# Designing a minibinder against POP5

The surface this binder covers is made of two helical stretches, neighbouring strands and the loops around them, with hydrophobic side chains in the middle of a mix of polar and charged ones. It belongs to ribonuclease P/MRP protein subunit POP5 from Brassicaceae. All structures here are computer models, and all binding effects are predictions from those models.

Target sequence: MVGFKNRYILIEVFLDPDKDLLGEGTPIILTKFNLSEAIKDSILVNFGECGLGSSLGSLEVKYVNPITKLCIVRSSRDDHRQVWSAMTLVRSIGNCPVILNLLYISGCIRACKATTLLCDKKKFEQQRKR

Starting binder, 64 residues: SMSKEEILERIKKYMKDIDAAEYLRRAVERGYMSKATLQQLLEVFEEVYEKEKKRKGGENESSN

This is the structural model for those sequences.
């Protein structure tokens, strides 16, 4: 009866959601590195050095789709609520204002990847219908 | 039951980063945040606060 030791968090990133604050500048290209740095900064600011220290060993951005902005982040089971809370509180990546929306959490990477593929498909179908 | 605004006000009491609080408020206004997400955030902050209070030795102050 051993539970999953990791959690995989699916998010959607909205780049530059308030154009009035930044004008119409080109948003950054979302990468594993810049997303990871933003998450770490948010954990530190909101939960302190203890929060960052406990989360850091298991924290990994597993997937970034730079077109659909869907991302998968791994954390430990014990820290996952703190990690996804910090992700919700990320307000910029690089110099680009953002909002991160949590879509799905699973202990199973396979389930998280399956959900990600469904969401990617829905976003592409919405684009075609326009 | 609590409104999104009431939940947000409680969350802000735990937040160390005022700029993050402002961004969260705007995300709520723009419709990016559900009440369920806000409630989960509040629960996490409450848990962290209680954990920090116990670690600082609040029990030792109560005992002689």
């Amino acid at each position: 009866m051993v539970g999953f030791k990791n959690r995989y968090i699916l998010i959607e990133v909205f780049l530059d959601p308030d154009k009035d604050l930044l004008g119409e500048g080109t948003p950054i290209i979302l990468t594993k590195f810049n997303l990871s740095e933003a998450i770490k900064d948010s954990i530190l600011v909101n939960f302190g050095e203890c929060g960052l220290g406990s989360s850091l060993g298991s924290l990994e951005v597993k997937y970034v789709n730079p077109i659909t902005k869907l991302c998968i982040v791994r954390s430990s089971r014990d820290d996952h609520r703190q990690v996804w809370s910090a992700m919700t509180l990320v307000r910029s990546i690089g110099n680009c204002p953002v909002i991160l929306n949590l879509l799905y959490i699973s202990g199973c990477i396979r389930a998280c990847k399956a959900t990600t593929l469904l969401c990617d498909k829905k976003k592409f179908e919405q684009q075609r219908k326009r | 039951s609590m409104s999104k605004e009431e939940i947000l006000e409680r969350i802000k009491k735990y937040m160390k980063d005022i700029d993050a609080a402002e961004y969260l408020r705007r995300a709520v206004e723009r419709g990016y945040m559900s009440k369920a997400t806000l409630q989960q955030l509040l629960e996490v902050f409450e848990e962290v606060y209680e954990k920090e209070k116990k670690r600082k030795g609040g029990e030792n102050e109560s005992s002689n």

The binder meets the target through helices 2 and 3 and nearby loops. Binder M15, L24 and F45 gather around target L89, while binder Y32 lies against target F14, P17 and I99. Helix 3 runs along target F47, W84 and S85. Salt bridges link binder D17 to target R91, and binder E43 and E47 to target R81.

Each design makes one or two replacements in the binder and is compared with its parent, the best design so far.

## 1. Y23R+Y32F

The predicted effect of Y23R+Y32F on target engagement is negligible. In helix 2, Y23 rests against target R91. Arginine keeps that contact and adds a salt bridge to target D16 and hydrogen bonds to the backbone of target R91 and V98. In the loop, F32 keeps target F14 and I99 but loses P17. Gains and losses may cancel, though the pair cannot be separated. The starting design remains the parent.

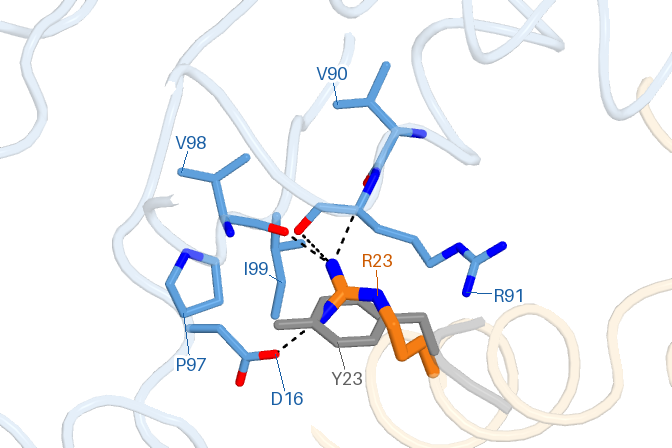
Y23R near target D16, R91 and V98, with the old side chain in gray, the new one in orange and target residues in blue. In every panel, a dashed line is a polar contact in that particular model; only those that persist from model to model count as bonds in the text.

## 2. R26Y

With R26Y, the modelled interface is likely as good as the parent's. This helix 2 arginine touches target L21. Tyrosine instead hydrogen-bonds to target D18 and lies against D18 and I99. One set of contacts seems to substitute for another, and the replacement is not kept.

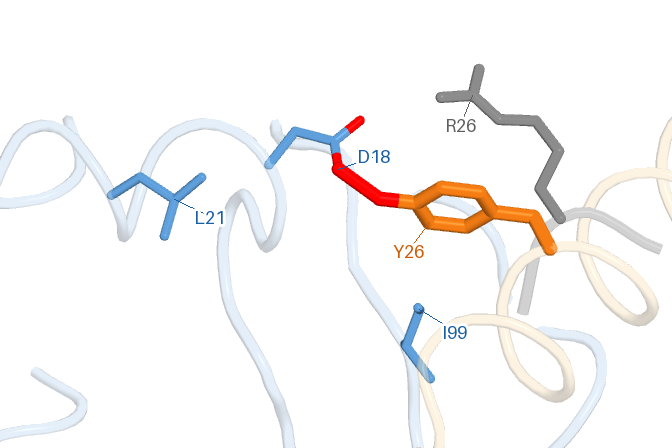
R26Y with target D18, L21 and I99.

## 3. A20Y

Checked in silico, A20Y looks like a wash. The helix 2 alanine only grazes target N46 and R91. The tyrosine variant cannot be placed reliably on the target, so contacts do not explain the tie. A20 stays.

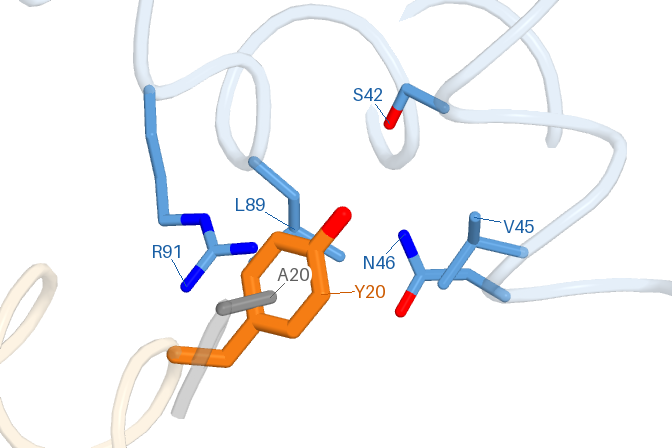
A20Y with target V45, N46, L89 and R91.

## 4. D19Q

D19Q is expected to make binding neither stronger nor weaker. Both side chains at this helix 2 position only brush target R91, so removing the charge probably costs little. Binder D17 also loses contact with target V45. The parent is unchanged.

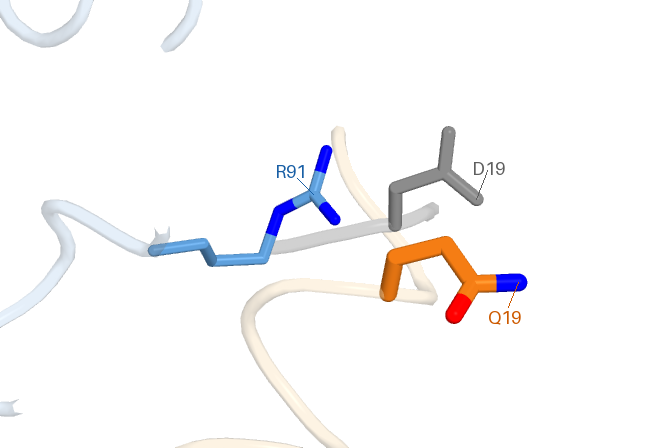
D19Q beside target R91.

## 5. L24N+F45Y

L24N+F45Y reduces predicted engagement relative to the parent. L24 in helix 2 and F45 in helix 3 both contact target L89, and F45 also meets target F47. The variant has no dependable modelled pose. Both replacements bring polar groups to a hydrophobic patch, where shedding water is plausibly costly, but neither can be singled out. Both are dropped.

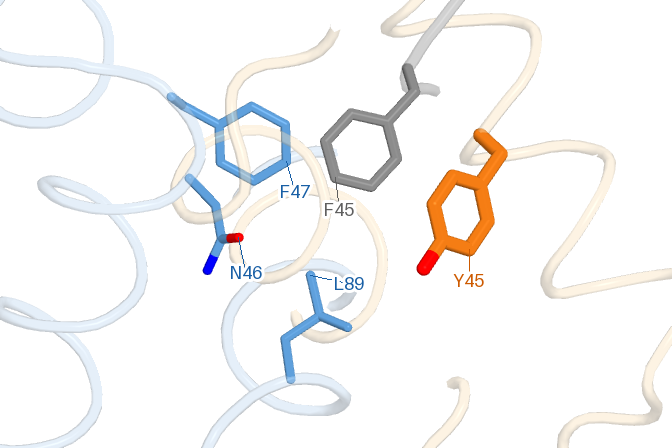
F45Y, laid onto the parent's pose, with target N46, F47 and L89.

## 6. F45L

The interface computed for F45L is probably on a par with the parent's. Leucine gives up the ring's contacts with target F47 and L89 and makes no lasting ones of its own. Elsewhere, binder Y23 gains a hydrogen bond to the target V90 backbone and binder T37 gains one to target N101, which may compensate. F45 is retained.

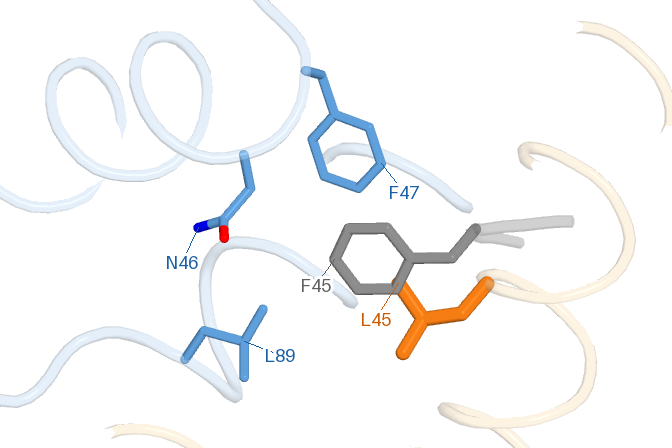
F45L with target N46, F47 and L89.

## 7. A27L

In silico, A27L looks like a large upgrade. The helix 2 alanine scarcely reaches target I99, whereas leucine sits against it. The longer hydrophobic side chain probably fills a gap over this strand residue. Its neighbours gain too: binder Y23 now contacts target V90 and hydrogen-bonds to its backbone, and binder R26 forms a salt bridge with target D16. This design becomes the parent.

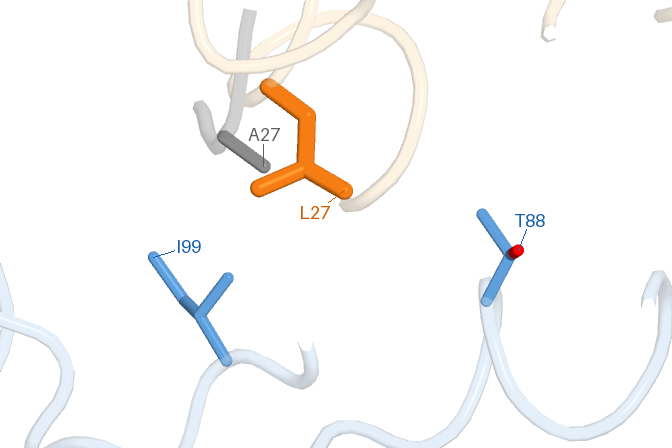
A27L with target T88 and I99.

## 8. Y23H

Y23H likely leaves predicted binding where it is. In the new parent, Y23 lies against target L89, V90 and R91 and hydrogen-bonds to the backbone of V90 and V98. Histidine keeps the L89 and R91 contacts and the V90 bond. A smaller polar ring apparently does enough of the same job, but it is not adopted.

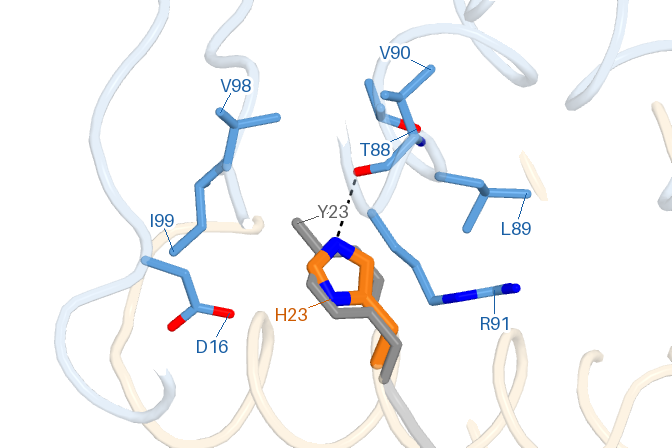
Y23H with target L89, V90, R91 and V98.

## 9. R26E+E47F

Modelled engagement with R26E+E47F is comparable to the parent's. Binder R26 pairs with target D16 and D18 but sits near the like-charged target K19. Glutamate pairs with K19 instead, and binder R30 picks up D16. This mixed-charge loop seems able to accommodate either sign.

In helix 3, E47F removes a salt bridge to target R81, and the ring finds no stable partner. Binder M15 also loses target L89, and binder D17 loses its bridge to target R91. Neither replacement is carried forward.

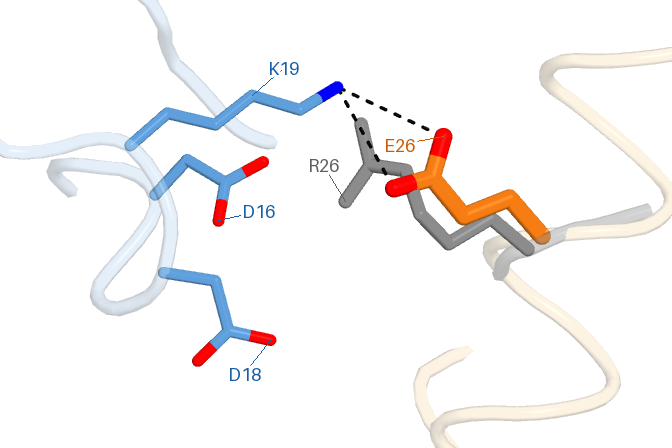
R26E with target D16, D18 and K19.

## 10. Y23Q

The predicted interface for Y23Q is likely worse than the parent's. Glutamine touches only target R91, losing target L89, V90 and both backbone hydrogen bonds. The histidine and arginine variants each make at least one such bond, so anchoring to the target backbone may be part of what this parent needs here. Y23 stays.

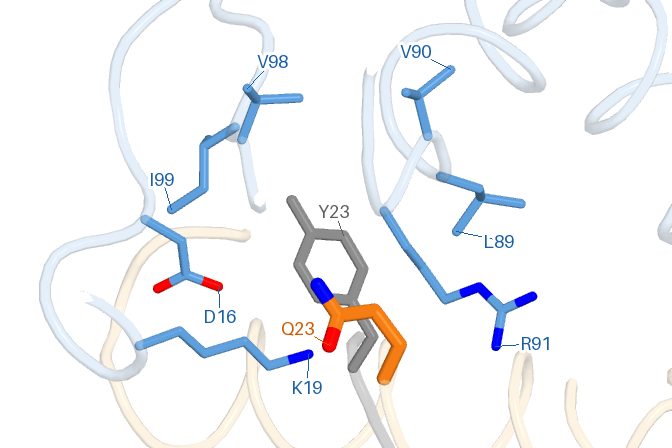
Y23Q with target L89, V90, R91 and V98.

## 11. V44S

By computation, V44S looks like a downgrade. The helix 3 valine nestles among target F47, R81, Q82 and S85. Serine still touches F47 and hydrogen-bonds to S85 and the R81 backbone. Those bonds probably do not repay the lost hydrophobic packing, since a hydroxyl can bond to water just as well. V44 is retained.

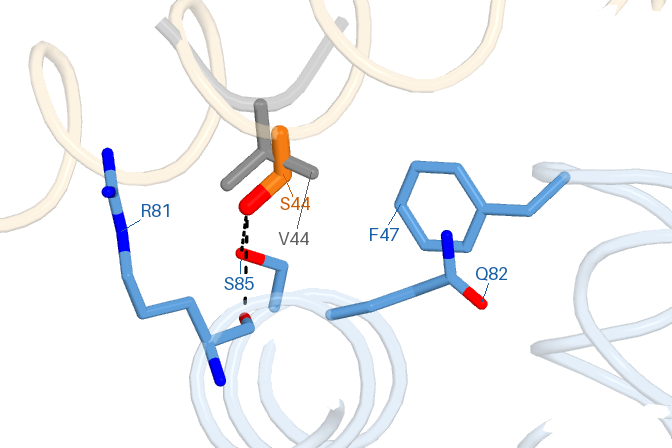
V44S with target F47, R81, Q82 and S85.

## 12. E47A

E47A is predicted neither to strengthen nor to weaken binding. Alanine loses the salt bridge to target R81 and has no persistent contact, while binder R30 gains a bridge to target D16. Together with design 9, this suggests that the E47 bridge is dispensable. The parent stands.

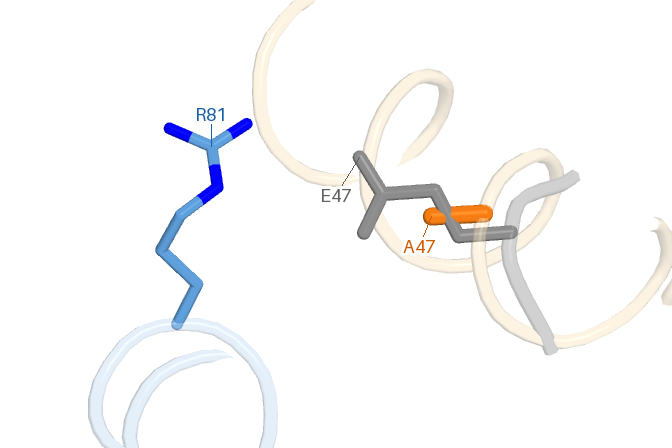
E47A beside target R81.

## 13. M15Y

M15Y sharply reduces computed engagement. The loop methionine reaches target L89, but tyrosine holds no consistent contact, and binder Y23 also loses its packing against target V90. A flexible chain may fit where a rigid ring cannot. Design 9 loses the same L89 contact and ties, so that loss alone is unlikely to explain the drop. M15 stays.

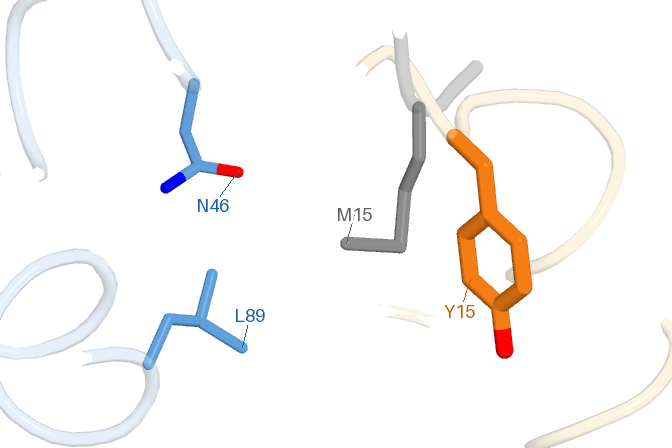
M15Y with target N46 and L89.

## 14. R30K+Q40E

With R30K+Q40E, the modelled interface likely equals the parent's. In helix 2, lysine still touches target D18 but lacks the arginine's salt bridge. In helix 3, glutamate keeps the glutamine's contact with target W84 and adds a bridge to target R81. The two changes may offset each other, and neither is kept.

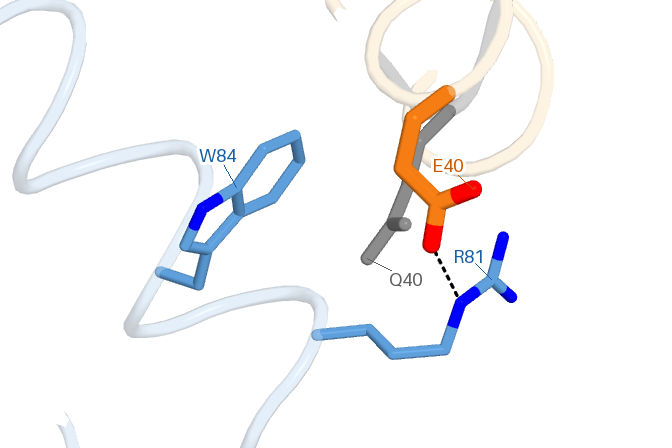
Q40E with target R81 and W84.

## 15. V48I

Assessed in silico, V48I is a step down. Isoleucine keeps this helix 3 position's contact with target F47 and also reaches Q82. However, binder Y32 loses target F14, and binder F45 loses target N46. The extra methyl group may nudge the binder out of its fit. V48 is retained.

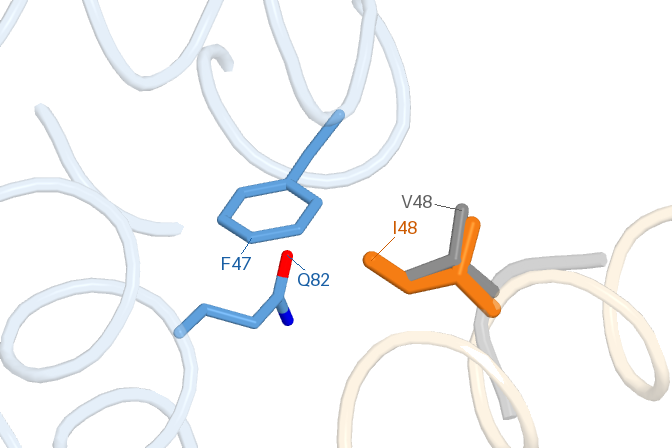
V48I with target F47 and Q82.

## 16. L27F+V44F

The expected effect of L27F+V44F is much weaker binding. In the parent, L27 covers target I99 and V44 fits among target F47, R81, Q82 and S85. With two phenylalanines, the model finds no convincing arrangement. Crowding is a reasonable inference, though either ring or both could be responsible. The pair is discarded.

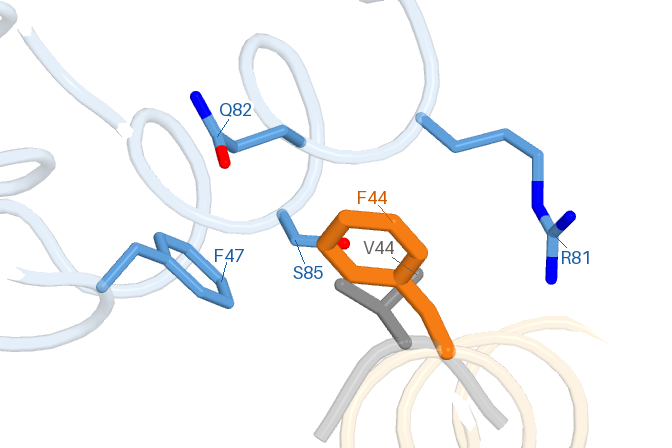
V44F with target F47, R81, Q82 and S85.

## 17. A20M+L41R

Predicted engagement falls steeply with A20M+L41R. Binder A20 lies at the margin of target N46 and R91, and L41 in helix 3 rests on target S85. The variant's placement is uncertain. A long, charged arginine may suit the leucine's site poorly, but the methionine's share of the effect is unknown. Neither is kept.

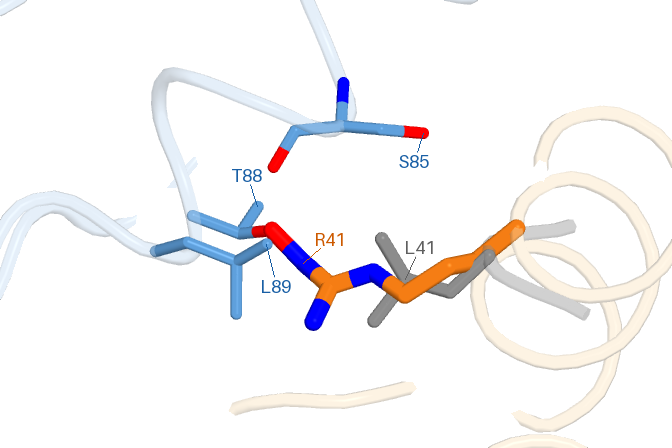
L41R with target S85, T88 and L89.

## 18. Y23H+L24Q

The computed interface for Y23H+L24Q is likely far worse than the parent's. Both original residues contact target L89, and the variant yields no trustworthy pose. Because Y23H alone ties in this same parent, suspicion falls on L24Q, alone or in combination. As in design 5, a polar amide replaces a leucine facing a hydrophobic partner. The parent is unchanged.

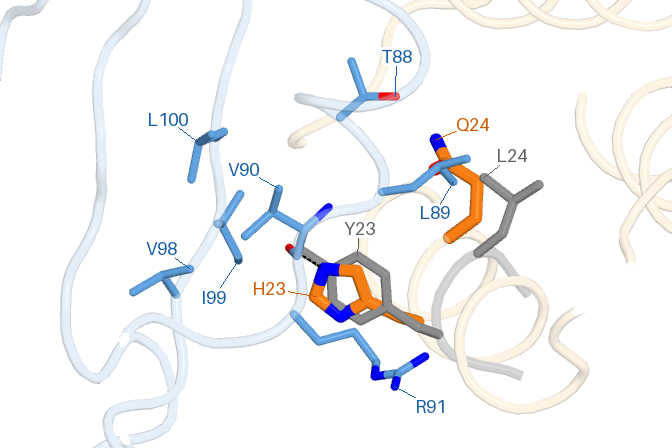
Y23H+L24Q with target L89, V90, R91 and V98.

## 19. R26Y+T37E

In the models, R26Y+T37E looks like an upgrade. Tyrosine gives up the arginine's salt bridges to target D16 and D18, but hydrogen-bonds to D16 and lies against D16 and K19, removing the like-charge pairing with K19. In helix 3, T37 hardly meets target T88, whereas glutamate reaches target W84, which binder L41 now touches as well.

These gains seem to outweigh losses elsewhere, including the bridge from binder D17 to target R91 and the bond from binder Y23 to the target V90 backbone. R26Y ties in design 2, but in a different parent, so neither replacement can take the credit alone. Both are carried forward.

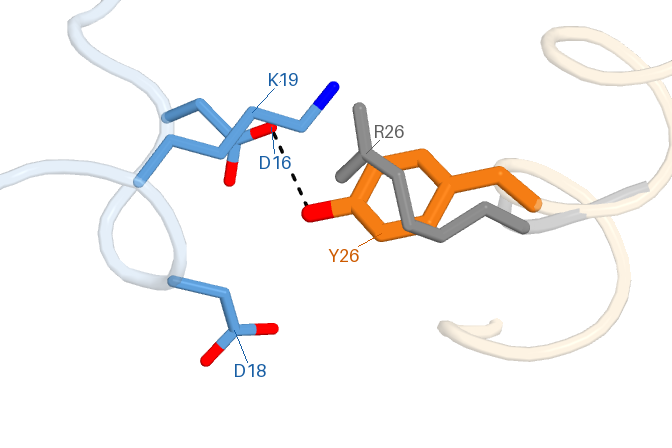
R26Y with target D16, D18 and K19.

## The resulting binder

The best design overall is design 19, which carries R26Y+A27L+T37E. Its interface is modelled with confidence, and it is predicted to bind far better than the starting design.

Final sequence: SMSKEEILERIKKYMKDIDAAEYLRYLVERGYMSKAELQQLLEVFEEVYEKEKKRKGGENESSN

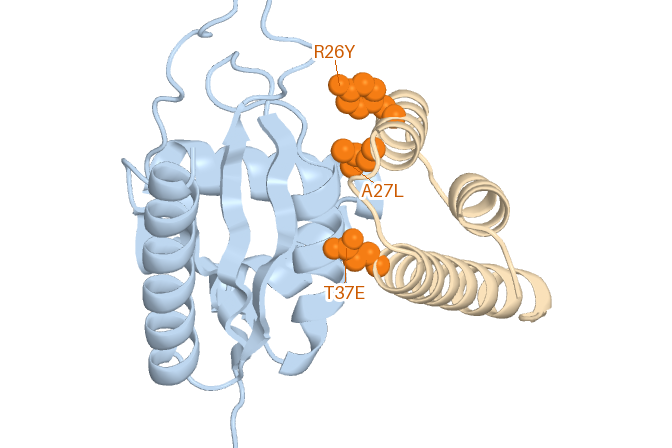
The final complex, with the target in pale blue, the binder in pale orange and the side chains that differ from the start as orange spheres.

## What this target wants from a binder

The predictions favor hydrophobic side chains of well-matched size. The clearest case is leucine at binder position 27, covering target I99. They also favor keeping M15 and L24 against target L89, and compact valines at binder positions 44 and 48 against target F47. Binder L41 lies on target W84 and S85, though it is replaced only as part of a pair. Binder position 45 tolerates leucine as well as phenylalanine in the starting design.

At binder position 23, the models favor a side chain that both packs near target R91 and hydrogen-bonds to the target backbone. Tyrosine and histidine serve, while glutamine falls short. Y26 at the target D16–K19 loop and E37 at target W84 are favored as a pair. Individual salt bridges appear to matter less, since those from binder positions 26, 30 and 47 can be traded or lost with little predicted change.

The predictions argue against tyrosine at binder position 15, serine at 44 and even slightly more bulk at 48. On the evidence of paired replacements, they also discourage polar amides at 24, phenylalanines at both 27 and 44, and arginine at 41 together with methionine at 20.